# Reshaping a Minibinder for a Bacterial DM2 Domain

The target is a bacterial DM2 domain-containing protein: MATKKKTAGRKKSAKKTAKRPAARKKAAKKATKKSSGKKRAPNPAFMRPLQPSAKLAAVIGNSPMPRTQVISKLWAYIKRNGLQDAKNRRAINADEKLRPLFNNRSQVTMFDLAKIANQNLS

The starting design is a three-helix minibinder of 64 residues: NALMIILTIFYGHLYDGKPYTREEAIEETKEEMAKASPKMRKAYEEALDDFDENFDKYERLMKQ

The two are predicted to dock like this:
Amino acid sequence: MATKKKTAGRKKSAKKTAKRPAARKKAAKKATKKSSGKKRAPNPAFMRPLQPSAKLAAVIGNSPMPRTQVISKLWAYIKRNGLQDAKNRRAINADEKLRPLFNNRSQVTMFDLAKIANQNLS
Amino acid sequence: NALMIILTIFYGHLYDGKPYTREEAIEETKEEMAKASPKMRKAYEEALDDFDENFDKYERLMKQ
Repeated sequence: MATKKKTAGRKKSAKKTAKRPAARKKAAKKATKKSSGKKRAPNPAFMRPLQPSAKLAAVIGNSPMPRTQVISKLWAYIKRNGLQDAKNRRAINADEKLRPLFNNRSQVTMFDLAKIANQNLS
Repeated sequence: NALMIILTIFYGHLYDGKPYTREEAIEETKEEMAKASPKMRKAYEEALDDFDENFDKYERLMKQ
């Protein structure tokens, strides 16, 4: 009666038997990181009130506020003054108040707007 | 920083009364992210996850 081998003797969690030839796990598996352990709540540092610089304060006021409020007030100003470019809604045209904030550029992208706003908060 | 970019674009659409979804955020930024460093692209992807998970909170906070 040939040995049934199937190694039934070591009944250890047999449900995942053949696939994991250790050859692969030694490197990739070691980086076990779910990195996503706490993405349920907004980053608290992002919500911390920050002081606008003088250039930014000329547009949105000098009260400390979180970045979300900074963005909201900037857009309210842009919309009130019609500063989005008619041909490219991603572009913001500088008026006299925005010009110093934009380092004398007459037009910036939304990406630049976000970077400029962040650079002008402390 | 990447989240600041996403939210800045989101607020532009929100004030226009237009929806802004994860798919739109990816599409709107993909040319810039294709030019970005791997570190910046990774930060952007993490920020997209934060934005998706906390969308309602960001929407409320930005309307305060």

The site is a largely helical patch of the target, where Phe46, Ile71, Trp75, Met110, Phe111, Leu113 and Ala114 form a hydrophobic surface bordered by positive residues such as Arg67, Lys79, Arg89 and Arg90. The binder lays its first helix along this surface. Its second helix reaches the target's Arg90 and Phe111, and its third runs past the target's Pro42.

All structures and binding outcomes here come from computation, not measurement. Each trial applies one or more swaps to the parent sequence, meaning the best design so far.

## Trial 1: I5V + Y11Q + Y15M

Introducing I5V + Y11Q + Y15M is predicted to raise binding. All three sit on the binder's first helix. Val5 keeps isoleucine's contacts with the target's Phe111 and Ala114. Gln11 stays against the target's Ile71 and Trp75 while adding hydrogen bonds to Ser72. Met15 gives up tyrosine's hydrogen bond to that serine but still rests on the target's Trp75 and Lys79.

Flexible side chains may fit here better than the pair of rings, though no swap is tested alone. Binder Glu31 also gains a salt bridge to target Arg90. This variant becomes the parent sequence.

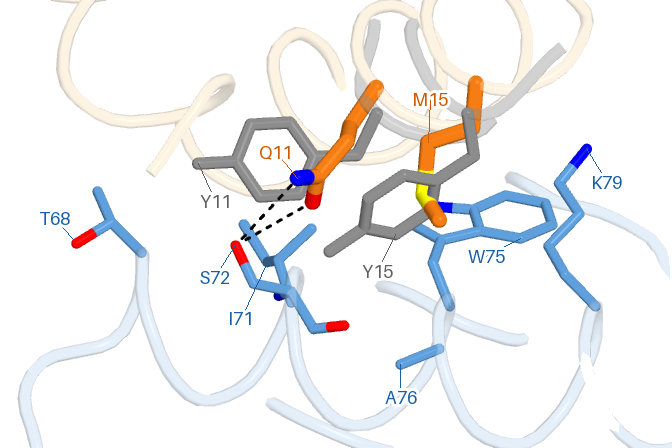
Y11Q and Y15M near target Ile71, Ser72, Trp75 and Lys79, with old side chains gray, new ones orange and target residues blue. Each close-up shows one of several predicted models, with close polar atoms joined by dashes; the text follows the consensus of the predictions, so the two can differ.

## Trial 2: I9V

Variant I9V shows essentially no change in predicted affinity. Valine is one carbon smaller than isoleucine, yet from the first helix it touches the same target residues, Met110 and Phe111. That carbon seems dispensable here, and the parent sequence stays as it is.

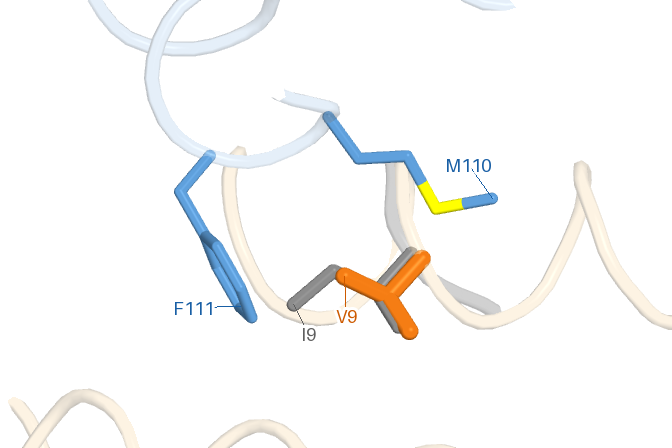
I9V beside target Met110 and Phe111.

## Trial 3: M15F + E28M

With M15F + E28M applied, modelled binding is reduced. Where binder Met15 lies against the target's Trp75 and Lys79, the rigid phenylalanine only grazes Lys79 and Gln84. On the binder's second helix, Met28 still touches target Arg90 but cannot form glutamate's salt bridge. Either loss could be responsible, and both swaps are dropped.

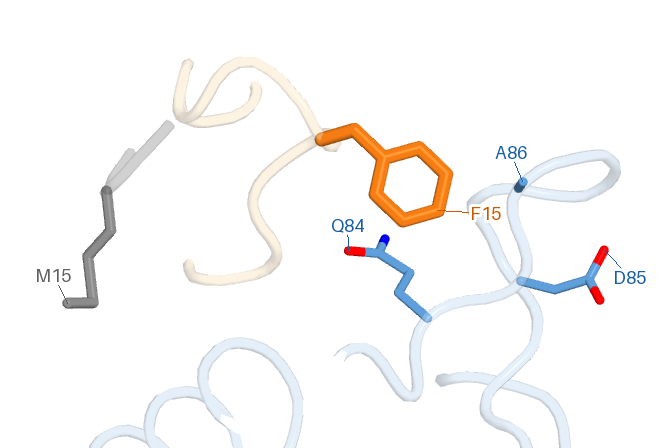
M15F near target Gln84, Asp85 and Ala86, with the old binder overlaid on the new pose.

## Trial 4: E53Q

E53Q is predicted to be binding-neutral. On the binder's third helix, Glu53 hardly reaches target Lys38, whereas glutamine makes a hydrogen bond to the backbone of target Arg40. Meanwhile, binder Met62 loses contact with target Ile71. A hydrogen bond at the edge of a site competes with water and may be worth little. The swap is not kept.

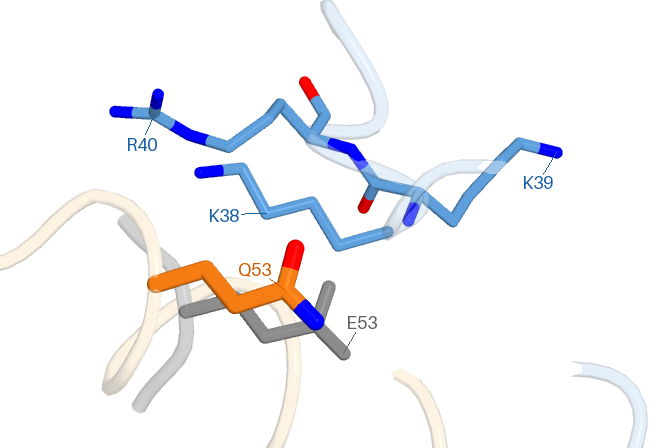
E53Q alongside target Lys38, Lys39 and Arg40.

## Trial 5: E32L + E45D + N54Y

E32L + E45D + N54Y gives a far worse predicted binder. In the parent sequence, Glu32 leans on target Phe111, while Glu45 and Asn54 on the third helix have no steady partner. The variant cannot be placed reliably on the target, so its contacts cannot tell us which swap does the damage. None is retained.

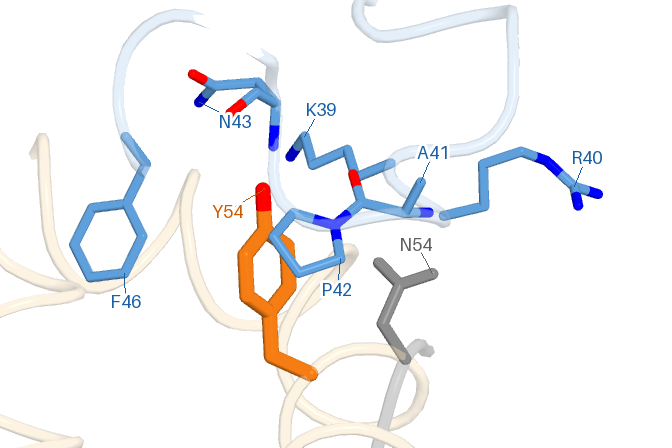
N54Y near target Arg40, Pro42 and Phe46, with the variant overlaid on the earlier design's pose.

## Trial 6: T8M + Q11K

Introducing T8M + Q11K is expected to strengthen binding. Binder position 8 faces the middle of the hydrophobic surface. Methionine keeps threonine's contacts with the target's Trp75, Leu113 and Ala114 and also reaches Ile71, while its backbone still hydrogen-bonds to Trp75. Binder Lys11 loses glutamine's hydrogen bonds but continues to lie along the target's Ile71, Ser72 and Trp75.

A longer nonpolar side chain at position 8 plausibly fills the site better, although the lysine may contribute too. Both swaps enter the parent sequence.

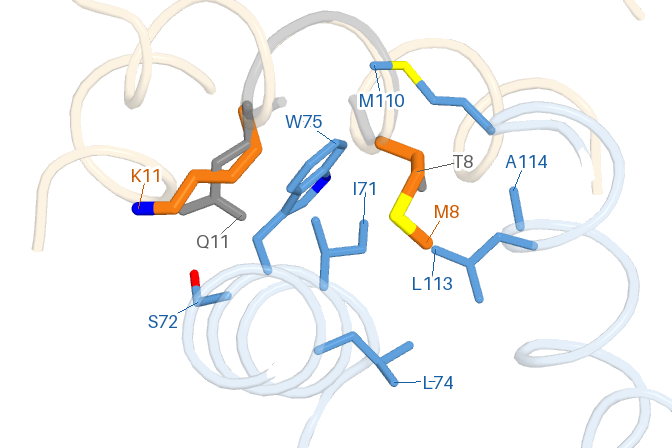
T8M and Q11K among target Ile71, Ser72, Trp75, Leu113 and Ala114.

## Trial 7: A2P + G12I + E28M

Variant A2P + G12I + E28M shows a loss in computed affinity. Binder position 2 has no steady contact before or after. Gly12 only brushes target Trp75, while isoleucine presses on both Trp75 and Met110. Binder Met28 also reaches target Met110 but forfeits the salt bridge to Arg90.

The hydrogen bond from binder Met8's backbone to target Trp75 disappears, suggesting that bulk at position 12 disturbs the seating of the first helix. The parent sequence stands.

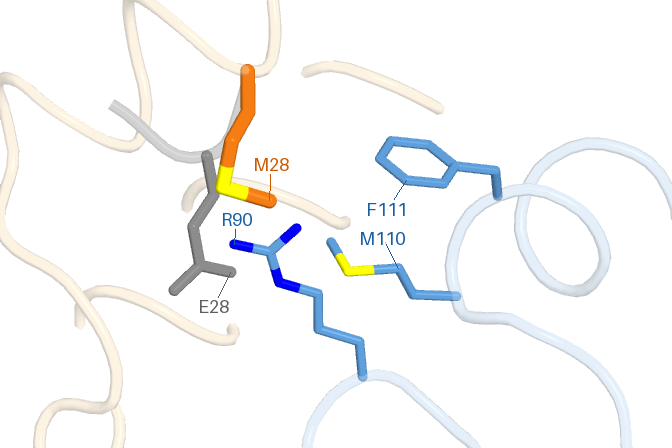
E28M near target Arg90, Met110 and Phe111.

## Trial 8: N1S

With N1S applied, predicted binding is maintained. At the binder's N-terminus, asparagine rests on target Phe46, while the shorter serine just skims Phe46 and Asn118. Elsewhere, binder Ile9 regains target Met110 and binder Glu31 loses its salt bridge to target Arg90. These shifts appear to be minor or to cancel out, and Asn1 stays.

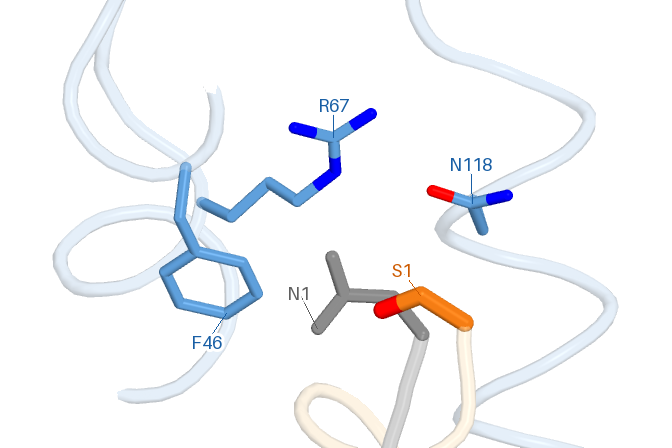
N1S near target Phe46, Arg67 and Asn118.

## Trial 9: L3A + E31R + K57M

L3A + E31R + K57M is a large loss for predicted binding. Binder Ala3 still touches target Phe46, though with a smaller side chain, and Met57 keeps lysine's contact with target Pro42. The sharpest change is on the second helix, where Glu31's salt bridge to target Arg90 gives way to two arginines close together. Repulsion is a likely contributor, and the set is discarded.

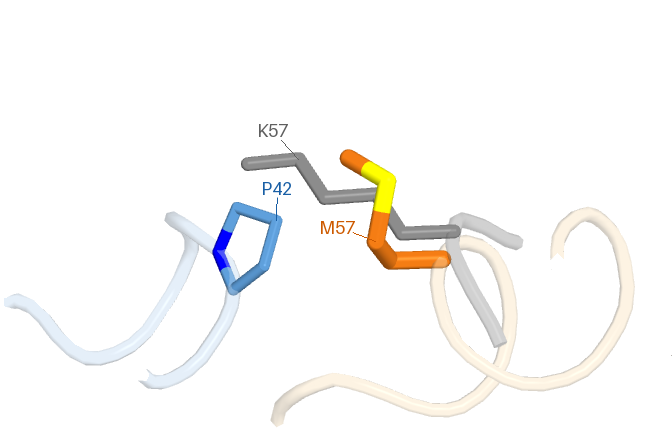
K57M beside target Pro42.

## Trial 10: L3D + M4N

L3D + M4N makes a much worse binder in the prediction. In the parent sequence, Leu3 covers target Phe46, and Met4 nestles among the target's Arg67, Val70, Ile71, Ala117 and Asn118. The variant has no dependable bound structure to inspect. Burying a charge and a polar amide against such an oily surface is probably too costly, so Leu3 and Met4 remain.

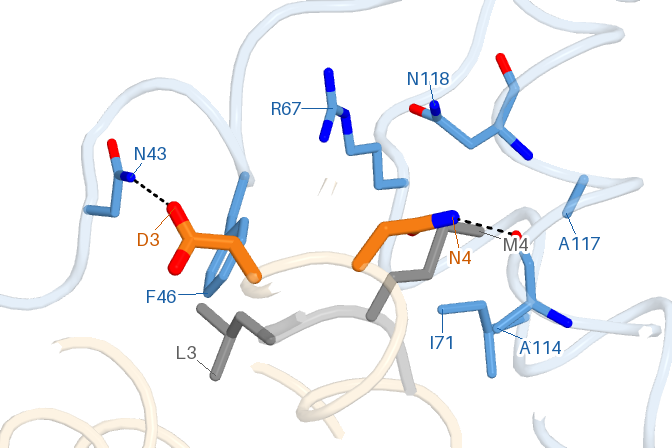
L3D and M4N with target Phe46, Arg67, Ile71, Ala117 and Asn118.

## Trial 11: N1S + V5S + L7R

Introducing N1S + V5S + L7R is predicted to lower binding sharply. Binder Ser1 leaves target Phe46. Ser5 keeps target Phe111 but loses Ala114, and Arg7 keeps target Phe46 but loses Ile71. Binder Leu61 also comes away from the target's Met47 and Thr68.

Since N1S alone is neutral, suspicion falls on the two swaps that put polar groups on the first helix's hydrophobic face. Nothing carries forward.

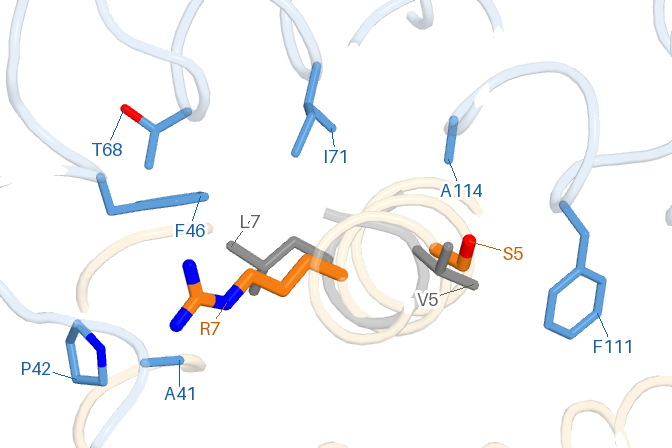
V5S and L7R near target Phe46, Ile71, Phe111 and Ala114.

## Trial 12: N1D + G12V

Variant N1D + G12V comes out with lower modelled affinity. Binder Asp1 trades contact with target Phe46 for a salt bridge to Arg67. Val12 meets the target's Trp75 and Met110 where glycine scarcely makes contact. As in trial 7, binder Met8 loses its backbone hydrogen bond to target Trp75, again hinting at crowding from position 12. The parent sequence is unchanged.

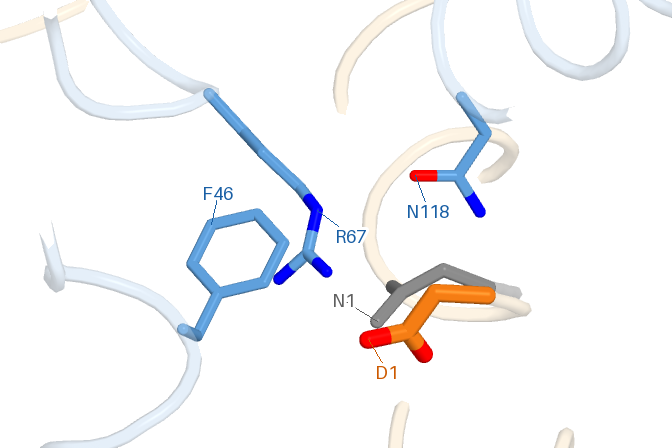
N1D with target Phe46, Arg67 and Asn118.

## Trial 13: N1R + E31R + M62R

With N1R + E31R + M62R applied, binding is expected to be greatly reduced. Binder position 1 shifts from target Phe46 to Asn118, Arg62 loses methionine's contact with target Thr68, and Arg31 again faces the like charge of target Arg90. The binder's Met15 and Asp16 also let go of target Lys79, although binder His13 picks it up.

Three extra positive charges probably suit this already positive site poorly. All are rejected.

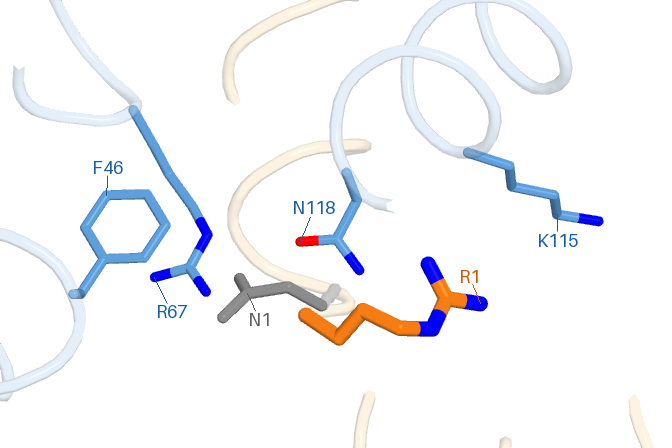
N1R near target Phe46, Arg67, Lys115 and Asn118.

## Trial 14: Y20D + E28M + K57R

Y20D + E28M + K57R is a predicted gain for binding. Binder Met28 gives up the salt bridge to target Arg90 but lies against both Arg90 and Phe111. Position 20, in a binder loop, has no steady target contact either way, and Arg57 loses lysine's contact with target Pro42.

The added hydrophobic contact may help, and Asp20 replaces the negative charge lost at position 28. Still, E28M also appears in the losses of trials 3 and 7, so it cannot take the credit alone. All three swaps join the parent sequence.

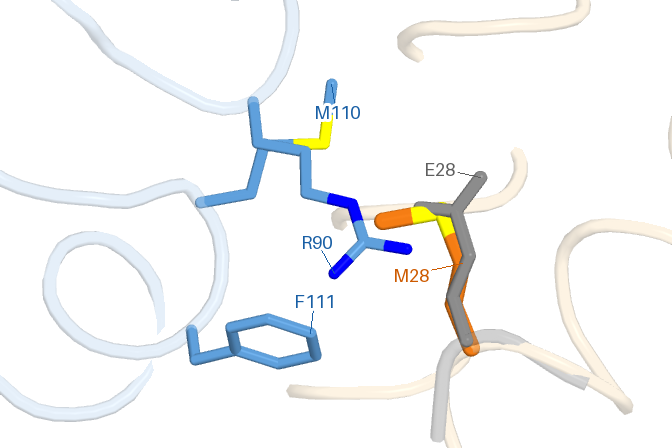
E28M beside target Arg90, Met110 and Phe111.

## Trial 15: I9V + K11Q + G12I

I9V + K11Q + G12I yields a far weaker binder in the model. Binder Val9 touches target Met110 as well as Phe111, while Gln11 loses lysine's contact with target Ser72. In place of glycine's light touch, Ile12 pushes against the target's Trp75, Lys79, Gln84 and Met110. Binder Met4 loses target Val70, and binder Lys18 ends up near the like charge of target Arg89.

The new contacts may reflect crowding more than fit. The swaps are set aside.

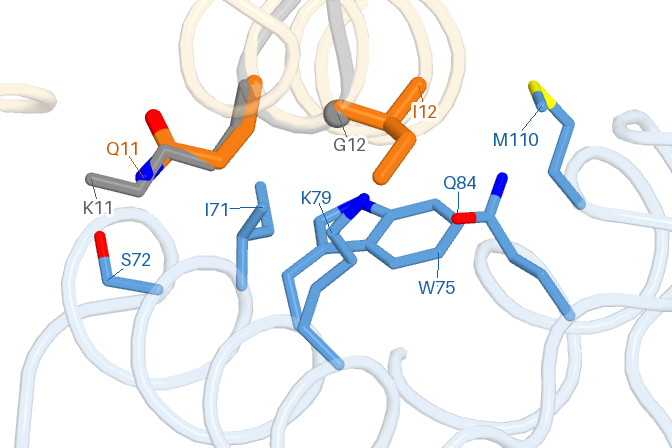
K11Q and G12I near target Ser72, Trp75, Lys79 and Met110, with the old binder overlaid on the new pose.

## Trial 16: K11I + E32Y + M62Y

Introducing K11I + E32Y + M62Y is predicted to weaken binding greatly. Binder Ile11 keeps the target's Ile71 and Trp75 but loses Ser72. Tyr32 stays on target Phe111 without glutamate's salt bridge to Lys115, and the binder's Ile9 and Met28 both lose that phenylalanine. Tyr62 adds a hydrogen bond to the backbone of target Thr68 and a contact with Ser72, which apparently cannot make up for the losses. The parent sequence holds.

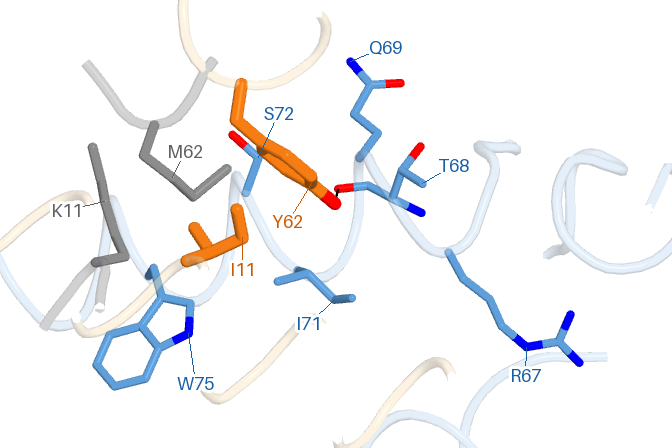
K11I and M62Y with target Thr68, Ile71, Ser72 and Trp75.

## Trial 17: T21P

Variant T21P shows a gain in predicted affinity. Neither threonine nor proline makes steady contact with the target from this spot at the start of the binder's second helix. Elsewhere, binder Asp16 gains a hydrogen bond to target Gln84, and binder Leu7 loses target Ile71.

The contacts offer no clear explanation. Proline often suits the first turn of a helix and may steady the binder's shape. It becomes part of the parent sequence.

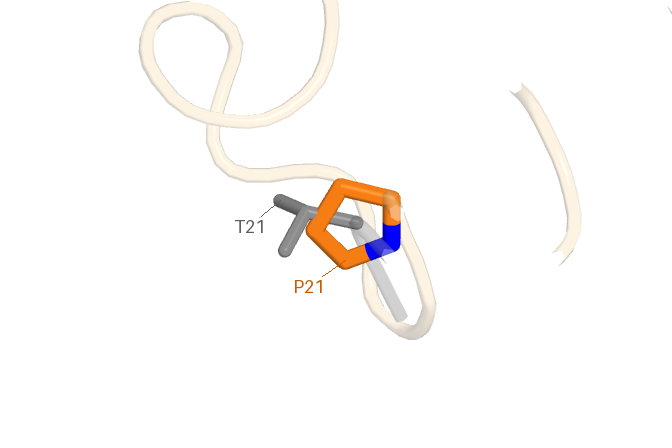
T21P, with no target residue close enough to be drawn.

## Trial 18: F10Y + K11Q + G12I

With F10Y + K11Q + G12I applied, computed binding falls steeply. Neither ring at binder position 10 steadily touches the target. Gln11 loses target Ser72, and Ile12 bears on the target's Trp75 and Met110, which glycine only grazes. Binder Met8's backbone hydrogen bond goes again, as does binder Glu32's salt bridge to target Lys115. This fits a shortage of room at position 12, and no swap is kept.

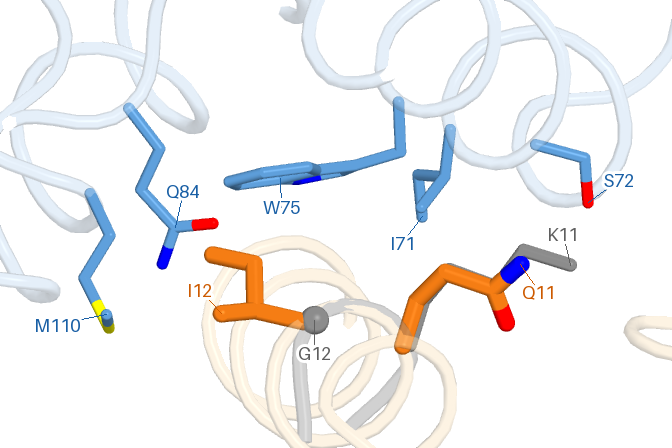
K11Q and G12I near target Ile71, Ser72, Trp75 and Met110, with the old binder overlaid on the new pose.

## Trial 19: I9V + K11Q

I9V + K11Q is a loss for predicted binding. Binder Val9 keeps the target's Met110 and Phe111, but Gln11 loses target Ser72, without recovering the hydrogen bonds of trial 1. The links from binder Asp16 to target Gln84 and from binder Glu32 to target Lys115 also vanish.

I9V alone is neutral in an earlier parent sequence, making K11Q the likelier cause. The drop is milder than in trials 15 and 18, which suggests that G12I carries its own cost. Neither swap is adopted.

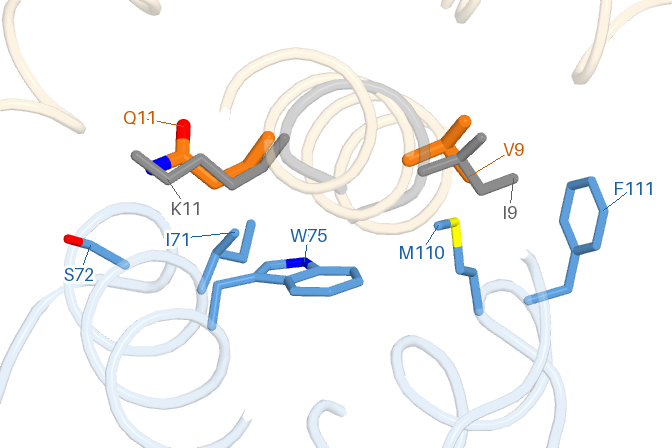
I9V and K11Q with target Ile71, Ser72, Trp75, Met110 and Phe111.

## The final design

The best design overall comes from trial 17: NALMVILMIFKGHLMDGKPDPREEAIEMTKEEMAKASPKMRKAYEEALDDFDENFDRYERLMKQ

Relative to the start, it carries I5V + T8M + Y11K + Y15M + Y20D + T21P + E28M + K57R. It is predicted to bind far better, and its interface is modelled with confidence.

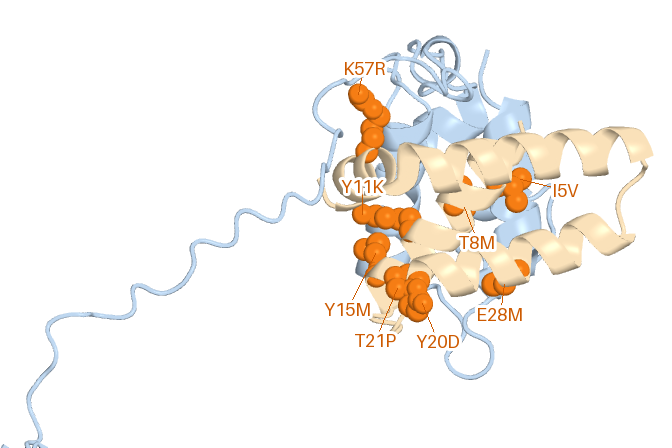
The whole final complex, with the target pale blue, the binder pale orange and side chains that differ from the start shown as orange spheres.

## What this target wants from a binder

The predictions favor a first helix with a hydrophobic face. The binder's Leu3 and Leu7 cover target Phe46, its Met4 and Met8 reach into the surface around target Ile71, and its Val5 and Ile9 meet the target's Ala114, Met110 and Phe111. Long, flexible side chains, Lys11 and Met15, suit the binder positions beside target Trp75. Position 12 appears best left as glycine, since every variant with valine or isoleucine there fares worse, though always alongside other swaps.

Around the rim, the predictions favor acidic binder residues facing the target's positive charges: Asp16 for Lys79 and Arg89, Glu31 for Arg90, and Glu32 for Lys115. Methionine can serve at binder position 28, against target Arg90 and Phe111, and proline at 21 helps from outside the interface.

They argue against polar or charged swaps on the hydrophobic face at binder positions 3, 4, 5 and 7, branched bulk at 12, and a positive charge opposite target Arg90. Extra contacts alone are a poor guide, because several variants gain them while losing existing ones and end up with weaker predicted binding.